Target, a glycerol-3-phosphate dehydrogenase C-terminal domain-containing protein from Staphylococcus: NTKGLAISGGDVGGSKNFDAFVEQKVDVAKGFGIDEDVARRLASKYGSNVDELFNIAQTFQYHDSKLPLEIYVELVYSIQQEMVYKPNDFLVRRSGKMYFNIKDVLDYKDAVIDIMADMLDYSPAQIEAYTEEVEQAIKEAQHGNNQPAVKE
Starting nanobody: EVQLLESGGGLVQPGGSLRLSCAASGRTDSLNLMGWFRQAPGKGREFVATIRVDNGAKYYGDSVKGRFTISRDNSKNTAYLQMNSLRAEDTAVYYCAAIVIDRLAKLDLTATMYWGQGTQVTVSS

Folding the sequences together gives this model.
């Protein structure tokens, strides 16, 4: 699980060199038709790896997707580059924190499962089992989890 | 595979104009986006302009907006970059770029970026 890594190469937030890097990637993202705010968040999170997310974004129009572009590219990247296999691997961090706020999980879980089922060729039994795992994670988050809400 | 062939570079005085062409050949039926990036000596590649194949939407870098115009001839799979009011700062190697979308399975899509060899534009007083 690589969800704990923010930026390859050891960069820290707030440095002038990192800020300039991020803004250069935002400029590049304009060429791919990606909103500046989305591009800035992705570049900050993925560092130099963000170029691959920009490429993935070009496939967004071919999906009947109920996901926002930002979540879509993060999902596809996680499958292709981070060896994510189960829906909970994407939706729930190993440390027990919900990757998204509970509202976003509820809004997007079906689309996440559908896309992963297609991309990873899940059997019906896998779909059922993984859906149950997501539902259990939601119940645990609702019943005593002090996790802060993740911004939309 | 897709091959990209640029042409139209050269030497021009400040305030002058050039028109770059990029002809795509090979698997052109899966082209998604064509465009131009540039690289000046000692700098990284800078976005210049792109055009989407499906709907014709155009995007420009801030430094060229208002001076450069991208267009595409769909029948020839060729993108053009009209460069007006050229400045010394526009001196660079200009690379054509294209994105091809491949469908490997139902929803298993891959985007691949191809680059041309580059054409030199020199703006010299």

Every structure here is a computer prediction, and each verdict on binding is inferred from such structures; nothing has been measured.

## Position 32

Asn32 (counting straight along the chain) sits in the binder's CDR1 and only grazes Gln58, Gln61 and Tyr62 of the target. What happens with tyrosine in place of Asn32?

The mutant ranks worse, so the starting design stays the template. The model cannot settle where Tyr32 goes. A bulky aromatic ring may simply not fit well here, though the contacts alone do not prove it.

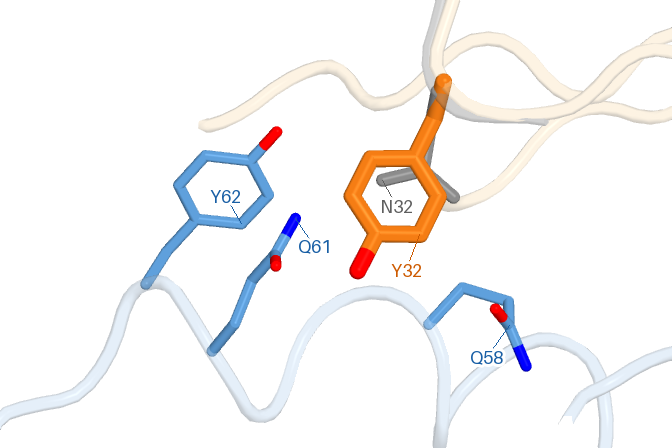
Tyrosine in place of Asn32, laid onto the earlier design's pose, with target residues Gln58, Gln61 and Tyr62; the old side chain is gray, the new one orange and the target's residues blue. These views use one predicted model apiece and draw its polar contacts as dashes; a bond that most other predictions lack is treated as absent in the text.

## Position 113

Met113, near the end of CDR3, lies against the target's Phe32. Does leucine in place of Met113 change anything?

Hardly: predicted affinity is about the same, and the template is kept. Leu113 still rests on Phe32, and the binder's Arg52 gains a hydrogen bond to that residue's backbone. Both side chains are greasy and similar in size, which probably explains the tie.

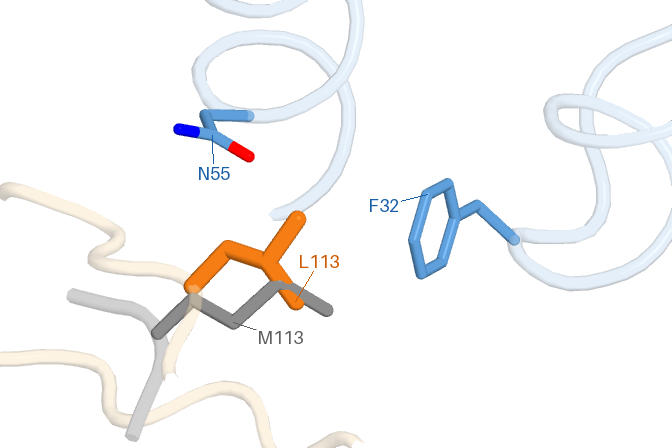
Leucine in place of Met113, with target residues Phe32 and Asn55.

## Positions 32 and 107

This mutant carries two mutations: histidine in place of Asn32, which has only glancing contacts, and tyrosine in place of Leu107, a CDR3 residue lying against the target's His63 and Asp118. Do they help as a pair?

The pair is predicted to improve binding, and both mutations enter the template. His32 now hydrogen-bonds to Gln58 and Tyr62 and packs against both. Tyr107 reaches His63, Asp114, Ile115 and Asp118, and its backbone bonds to Asp118. Elsewhere, the binder's Arg103 gains a hydrogen bond to the backbone of Tyr62, while Arg52 loses its bond to Gln58. Larger side chains that are both polar and aromatic seem to suit this mixed surface, but the pair does not show which mutation matters more.

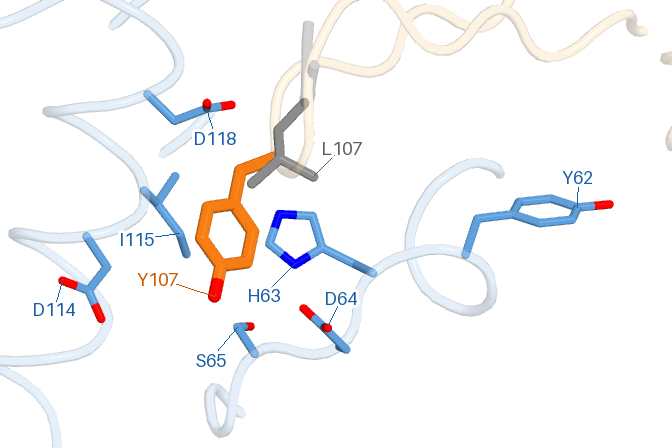
Tyrosine in place of Leu107, with target residues Tyr62, His63, Asp64, Ser65, Asp114, Ile115 and Asp118.

## Positions 32 and 111

Now asparagine replaces His32, which bonds to and packs on Gln58 and Tyr62, and leucine replaces Ala111, a small CDR3 residue resting on the target's Asn55. Can the interface absorb both?

By the model, this mutant is much less likely to bind, and the template stands. Asn32 keeps no lasting contact, Leu111 moves to Gly33, and the whole binder sits differently. Leucine may be too big for the space alanine fills, but the loss of His32 could contribute as well.

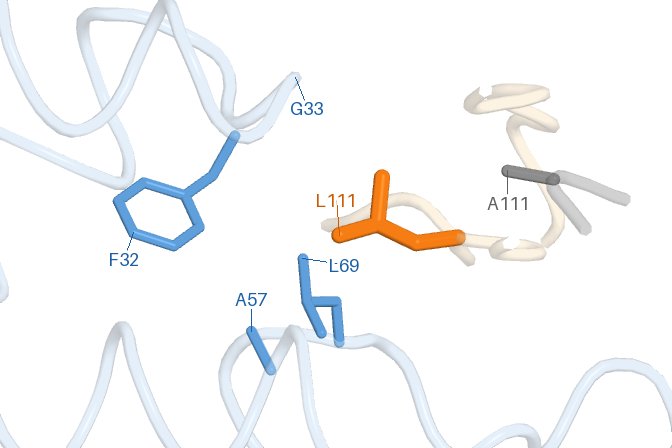
Leucine in place of Ala111, with the old binder laid onto the new pose and target residues Phe32, Gly33, Ala57 and Leu69.

## Position 103

Arg103 in CDR3 hydrogen-bonds to the backbone of the target's Tyr62. Could tyrosine in place of Arg103 do its job?

The prediction is a large loss of affinity, and the template is unchanged. Tyr103 makes no lasting contact with the target. Tyrosine lacks arginine's charge and long, flexible reach, a likely reason for the lost bond.

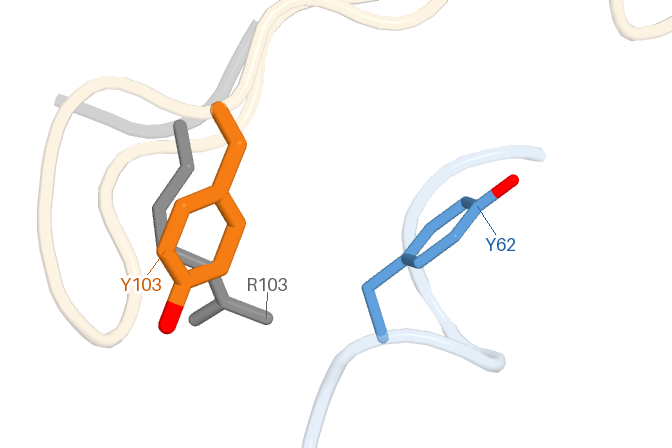
Tyrosine in place of Arg103, with target residue Tyr62.

## Position 108

Asp108, also in CDR3, lightly touches the target's Asp118 and Met119. Does glutamate in place of Asp108, with the same charge on a longer side chain, make a difference?

The mutant ranks level with the template, which is retained. Yet the pose shifts, Glu108 loses its light contacts, and three others vanish: Asp54 to Gln61, Ile101 to Thr59, and Arg103 to the backbone of Tyr62. The contacts do not explain the tie. They also warn that losing the Arg103 bond may not be the full story of the previous mutant.

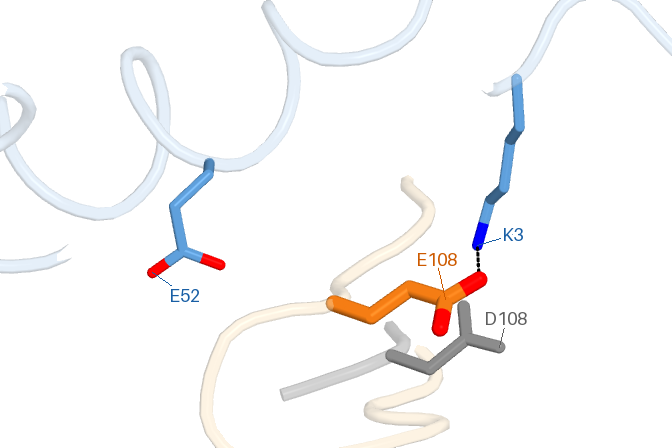
Glutamate in place of Asp108, with the old binder laid onto the new pose and target residues Lys3 and Glu52.

## Positions 32 and 99

Asparagine again replaces His32, with its contacts to Gln58 and Tyr62, while arginine replaces Ile99, a CDR3 residue packed on the target's Phe32 and Gln58. Is a charge acceptable at 99?

The pair is expected to reduce affinity sharply, and neither mutation is kept. Asn32 holds a hydrogen bond to Tyr62, and Arg99 bonds to and packs on Gln58 but leaves Phe32. Asp54 loses Gln61, and Ile101 loses Gln58 and Thr59. Putting a charge where a greasy side chain met Phe32 is a plausible cause, though the change at 32 clouds the reading.

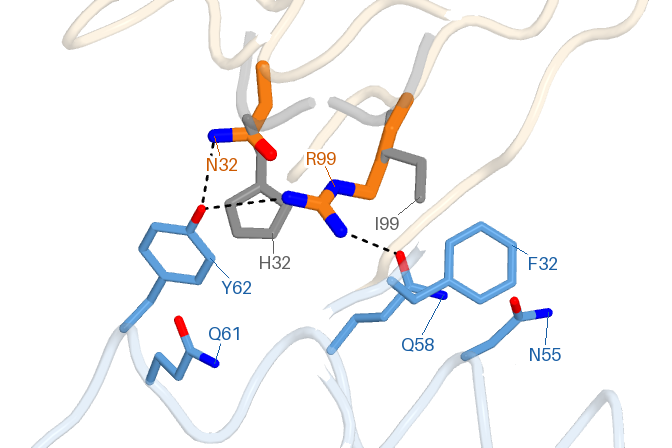
Arginine in place of Ile99 and asparagine in place of His32, with target residues Phe32, Asn55, Gln58, Gln61 and Tyr62.

## Positions 33 and 105

Leu33 in CDR1 skims Gly31, Phe32 and Gln58, and Ala105 in CDR3 skims Asp118. What do isoleucine in place of Leu33 and valine in place of Ala105 do together?

This mutant ranks far lower, leaving the template as it was. Ile33 still skims Phe32 and Gln58, while Val105 loses touch with the target. Hydrogen bonds vanish elsewhere: His32 to Gln58, Asp54 to Gln61, and Arg103 to the backbone of Tyr62. Both new side chains are greasy like the old ones, so the change in shape may disturb the neighbors; which mutation does so is unclear.

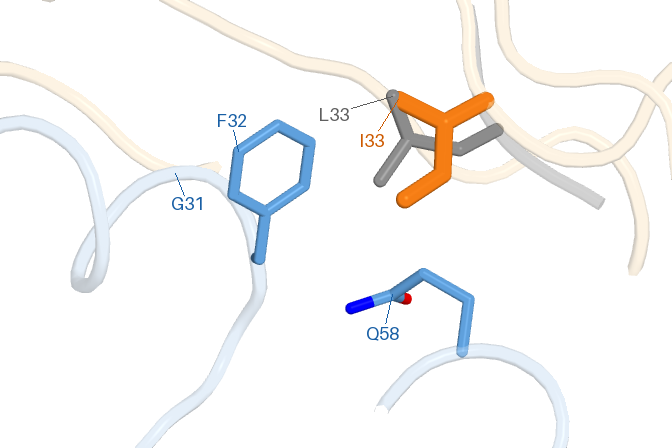
Isoleucine in place of Leu33, with target residues Gly31, Phe32 and Gln58.

## Positions 32 and 107 again

Proline now replaces His32, the partner of Gln58 and Tyr62, and leucine replaces Tyr107, which covers His63, Asp114, Ile115 and Asp118. How much do these two positions give up?

Predicted binding is impaired, so His32 and Tyr107 stay in the template. Pro32 merely skims Gln61 and Tyr62, Leu107 keeps only its packing on Asp118, and Arg103 loses its bond to Tyr62. Neither new side chain can form a hydrogen bond, which fits the thinner interface.

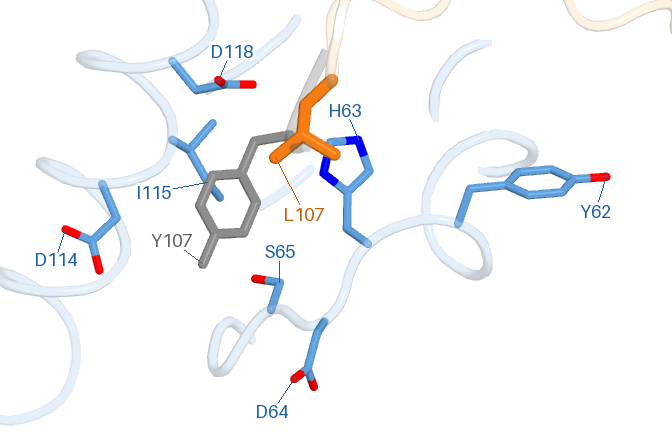
Leucine in place of Tyr107, with target residues Tyr62, His63, Asp64, Ser65, Asp114, Ile115 and Asp118.

## Position 101

Ile101, in CDR3, packs against Gln58, Thr59 and Tyr62 of the target. Would glutamine in place of Ile101 serve, given such polar neighbors?

The model ranks this mutant far worse, and Ile101 remains in the template. Gln101 finds no position the model trusts. A polar side chain probably pays a cost when buried where a greasy one packed well.

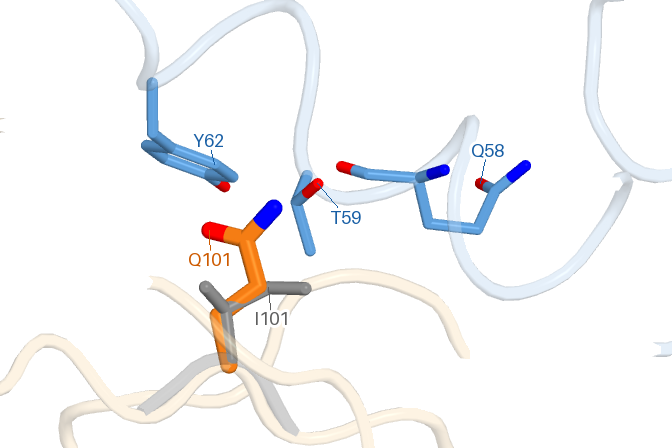
Glutamine in place of Ile101, laid onto the earlier design's pose, with target residues Gln58, Thr59 and Tyr62.

## Position 105

Ala105 has only a slight contact with the target's Asp118. What does serine in place of Ala105 add?

It makes the design more likely to bind, by the model, and Ser105 joins the template. The new side chain hydrogen-bonds to Asp118. A small polar group facing an acid is a natural match, and here a single mutation isolates the effect.

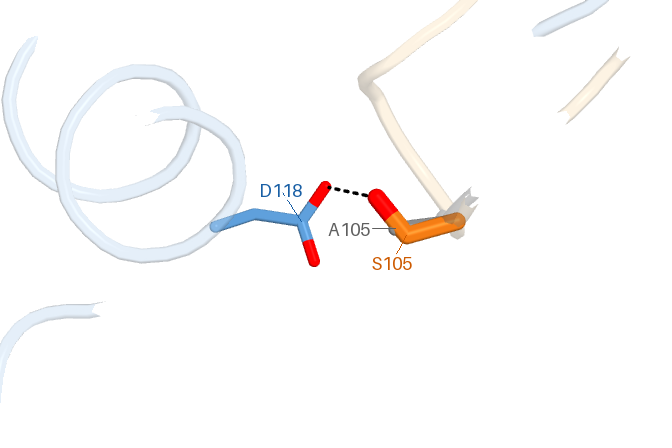
Serine in place of Ala105, with target residue Asp118.

## Positions 107 and 108

Leucine replaces Tyr107, which packs on His63, Ser65, Asp114, Ile115 and Asp118 and bonds to Asp118 through its backbone. Glutamine replaces Asp108, whose backbone also bonds to Asp118 and which packs on Met119. Are the backbone bonds enough?

Apparently not: the mutant ranks worse, and the template holds. Leu107 has backbone bonds to His63 and Asp118 but packs only on those two, while Gln108 keeps both contacts of Asp108. The lost coverage at 107 is the likelier reason, though the loss of Asp108's charge cannot be excluded.

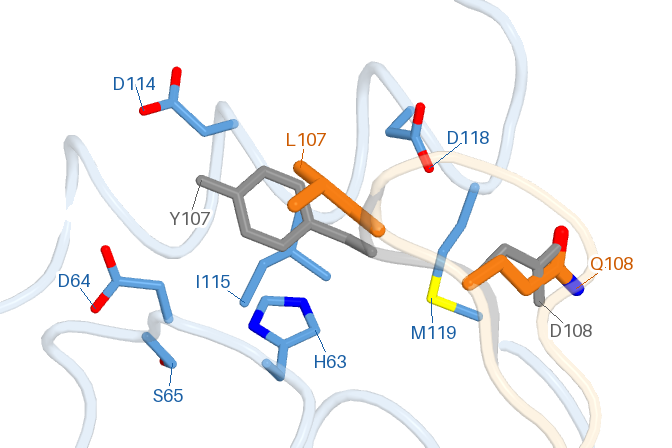
Leucine in place of Tyr107 and glutamine in place of Asp108, with target residues His63, Asp64, Ser65, Asp114, Ile115, Asp118 and Met119.

## Positions 99 and 110

Ile99 packs on the target's Phe32, and nearby Thr110 lightly touches Thr59. Can valine in place of Ile99 and isoleucine in place of Thr110 stand in?

A large drop in affinity is predicted, and both mutations are dropped. The model places neither new side chain with confidence. Valine is smaller and may fill the space by Phe32 less well, but the contacts cannot say which mutation does the harm.

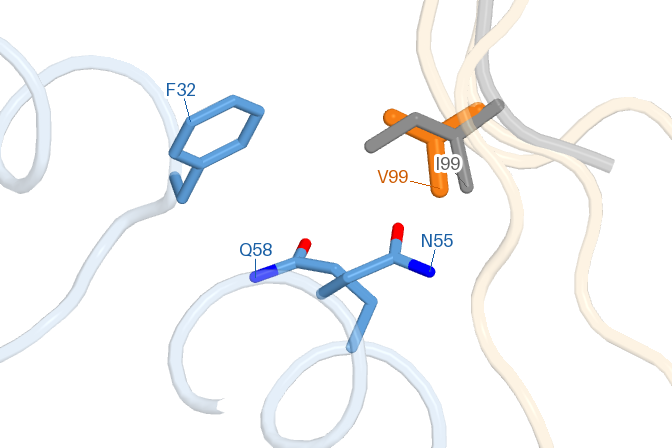
Valine in place of Ile99, laid onto the earlier design's pose, with target residues Phe32, Asn55 and Gln58.

## Positions 52 and 104

Arg52 in CDR2 hydrogen-bonds to Gln61 and to the backbone of Phe32, while Leu104 in CDR3 has no lasting contact. What follows from phenylalanine in place of Arg52 and arginine in place of Leu104?

The pair is expected to enhance affinity, and both mutations pass into the template. Phe52 packs on Phe32, and Arg104 hydrogen-bonds to the backbone of Met119. Two contacts go: Asp108 with Met119, and Leu109 with His63. An aromatic ring beside Phe32 and a polar reach toward Met119 both make sense, but their shares cannot be separated.

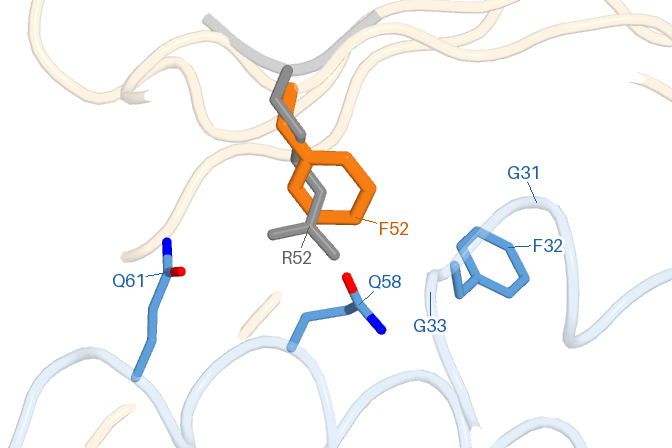
Phenylalanine in place of Arg52, with target residues Gly31, Phe32, Gly33, Gln58 and Gln61.

## Positions 33 and 108

Leu33 now packs on the target's Phe32, and the backbone of Asp108 bonds to Asp118. Do glutamine in place of Leu33 and glycine in place of Asp108 preserve this?

They leave the mutant ranked far below the template, which does not change. Gln33 bonds to the backbone of Gly31, and Tyr107 gains a bond to Asp114, but Gly108 only skims Asp118 and Met119. Thr50 loses its bond to Gly31, Phe52 its packing on Phe32, and Tyr59 its packing on Gly33. A polar side chain in a greasy spot may be to blame, as may glycine's flexibility.

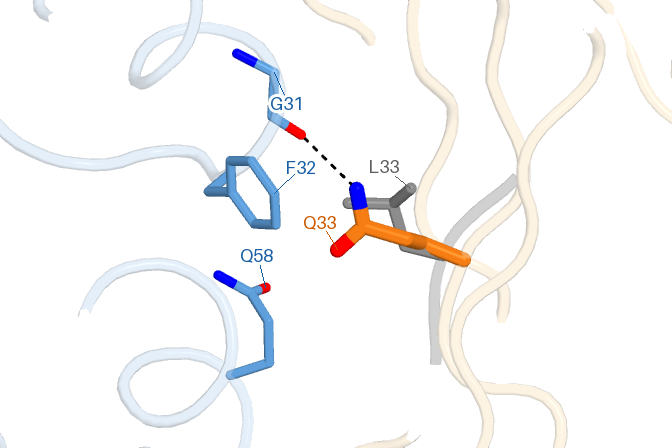
Glutamine in place of Leu33, with target residues Gly31, Phe32 and Gln58.

## The best design

The template after the last mutant is the best design overall, and it is predicted to bind far better than the starting one. It carries His32, Phe52, Arg104, Ser105 and Tyr107.

Final nanobody: EVQLLESGGGLVQPGGSLRLSCAASGRTDSLHLMGWFRQAPGKGREFVATIFVDNGAKYYGDSVKGRFTISRDNSKNTAYLQMNSLRAEDTAVYYCAAIVIDRRSKYDLTATMYWGQGTQVTVSS

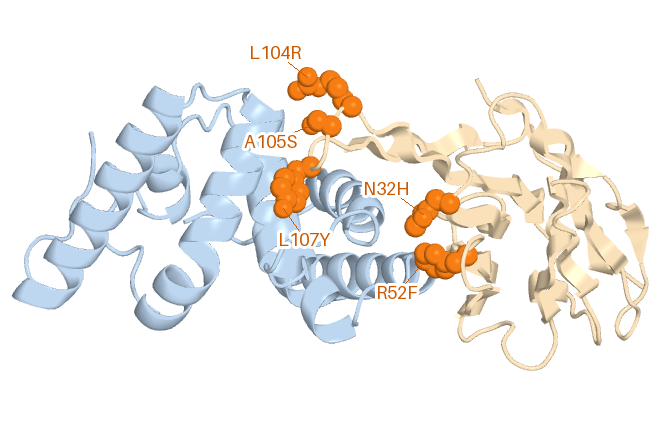
The whole final complex, target pale blue and binder pale orange, with the side chains that differ from the start as orange spheres.

## What this target wants from a binder

The predictions favor a greasy core around the target's Phe32, Gln58, Thr59 and Tyr62. Ile101 gives the clearest case, since glutamine alone there is costly. Ile99 and Leu33 also look best left alone, although their replacements were only tried in pairs. Position 113 accepts leucine as well as methionine, and Phe52 adds an aromatic contact with Phe32.

Around this core, polar side chains do the work. Arg103 should stay, as tyrosine is a poor substitute. Serine at 105 suits Asp118, and Arg104 may help by reaching the backbone of Met119. Histidine at 32 and tyrosine at 107 are favored together, but their separate shares are unknown. At 108, glutamate matches aspartate.

The modelled contacts also include Thr50 with Gly31 and a salt bridge from Asp62 to Lys30, but no mutant tests either. The things to avoid are polar or charged side chains in the greasy core, a bulky tyrosine at 32, and, more tentatively, extra bulk at 111.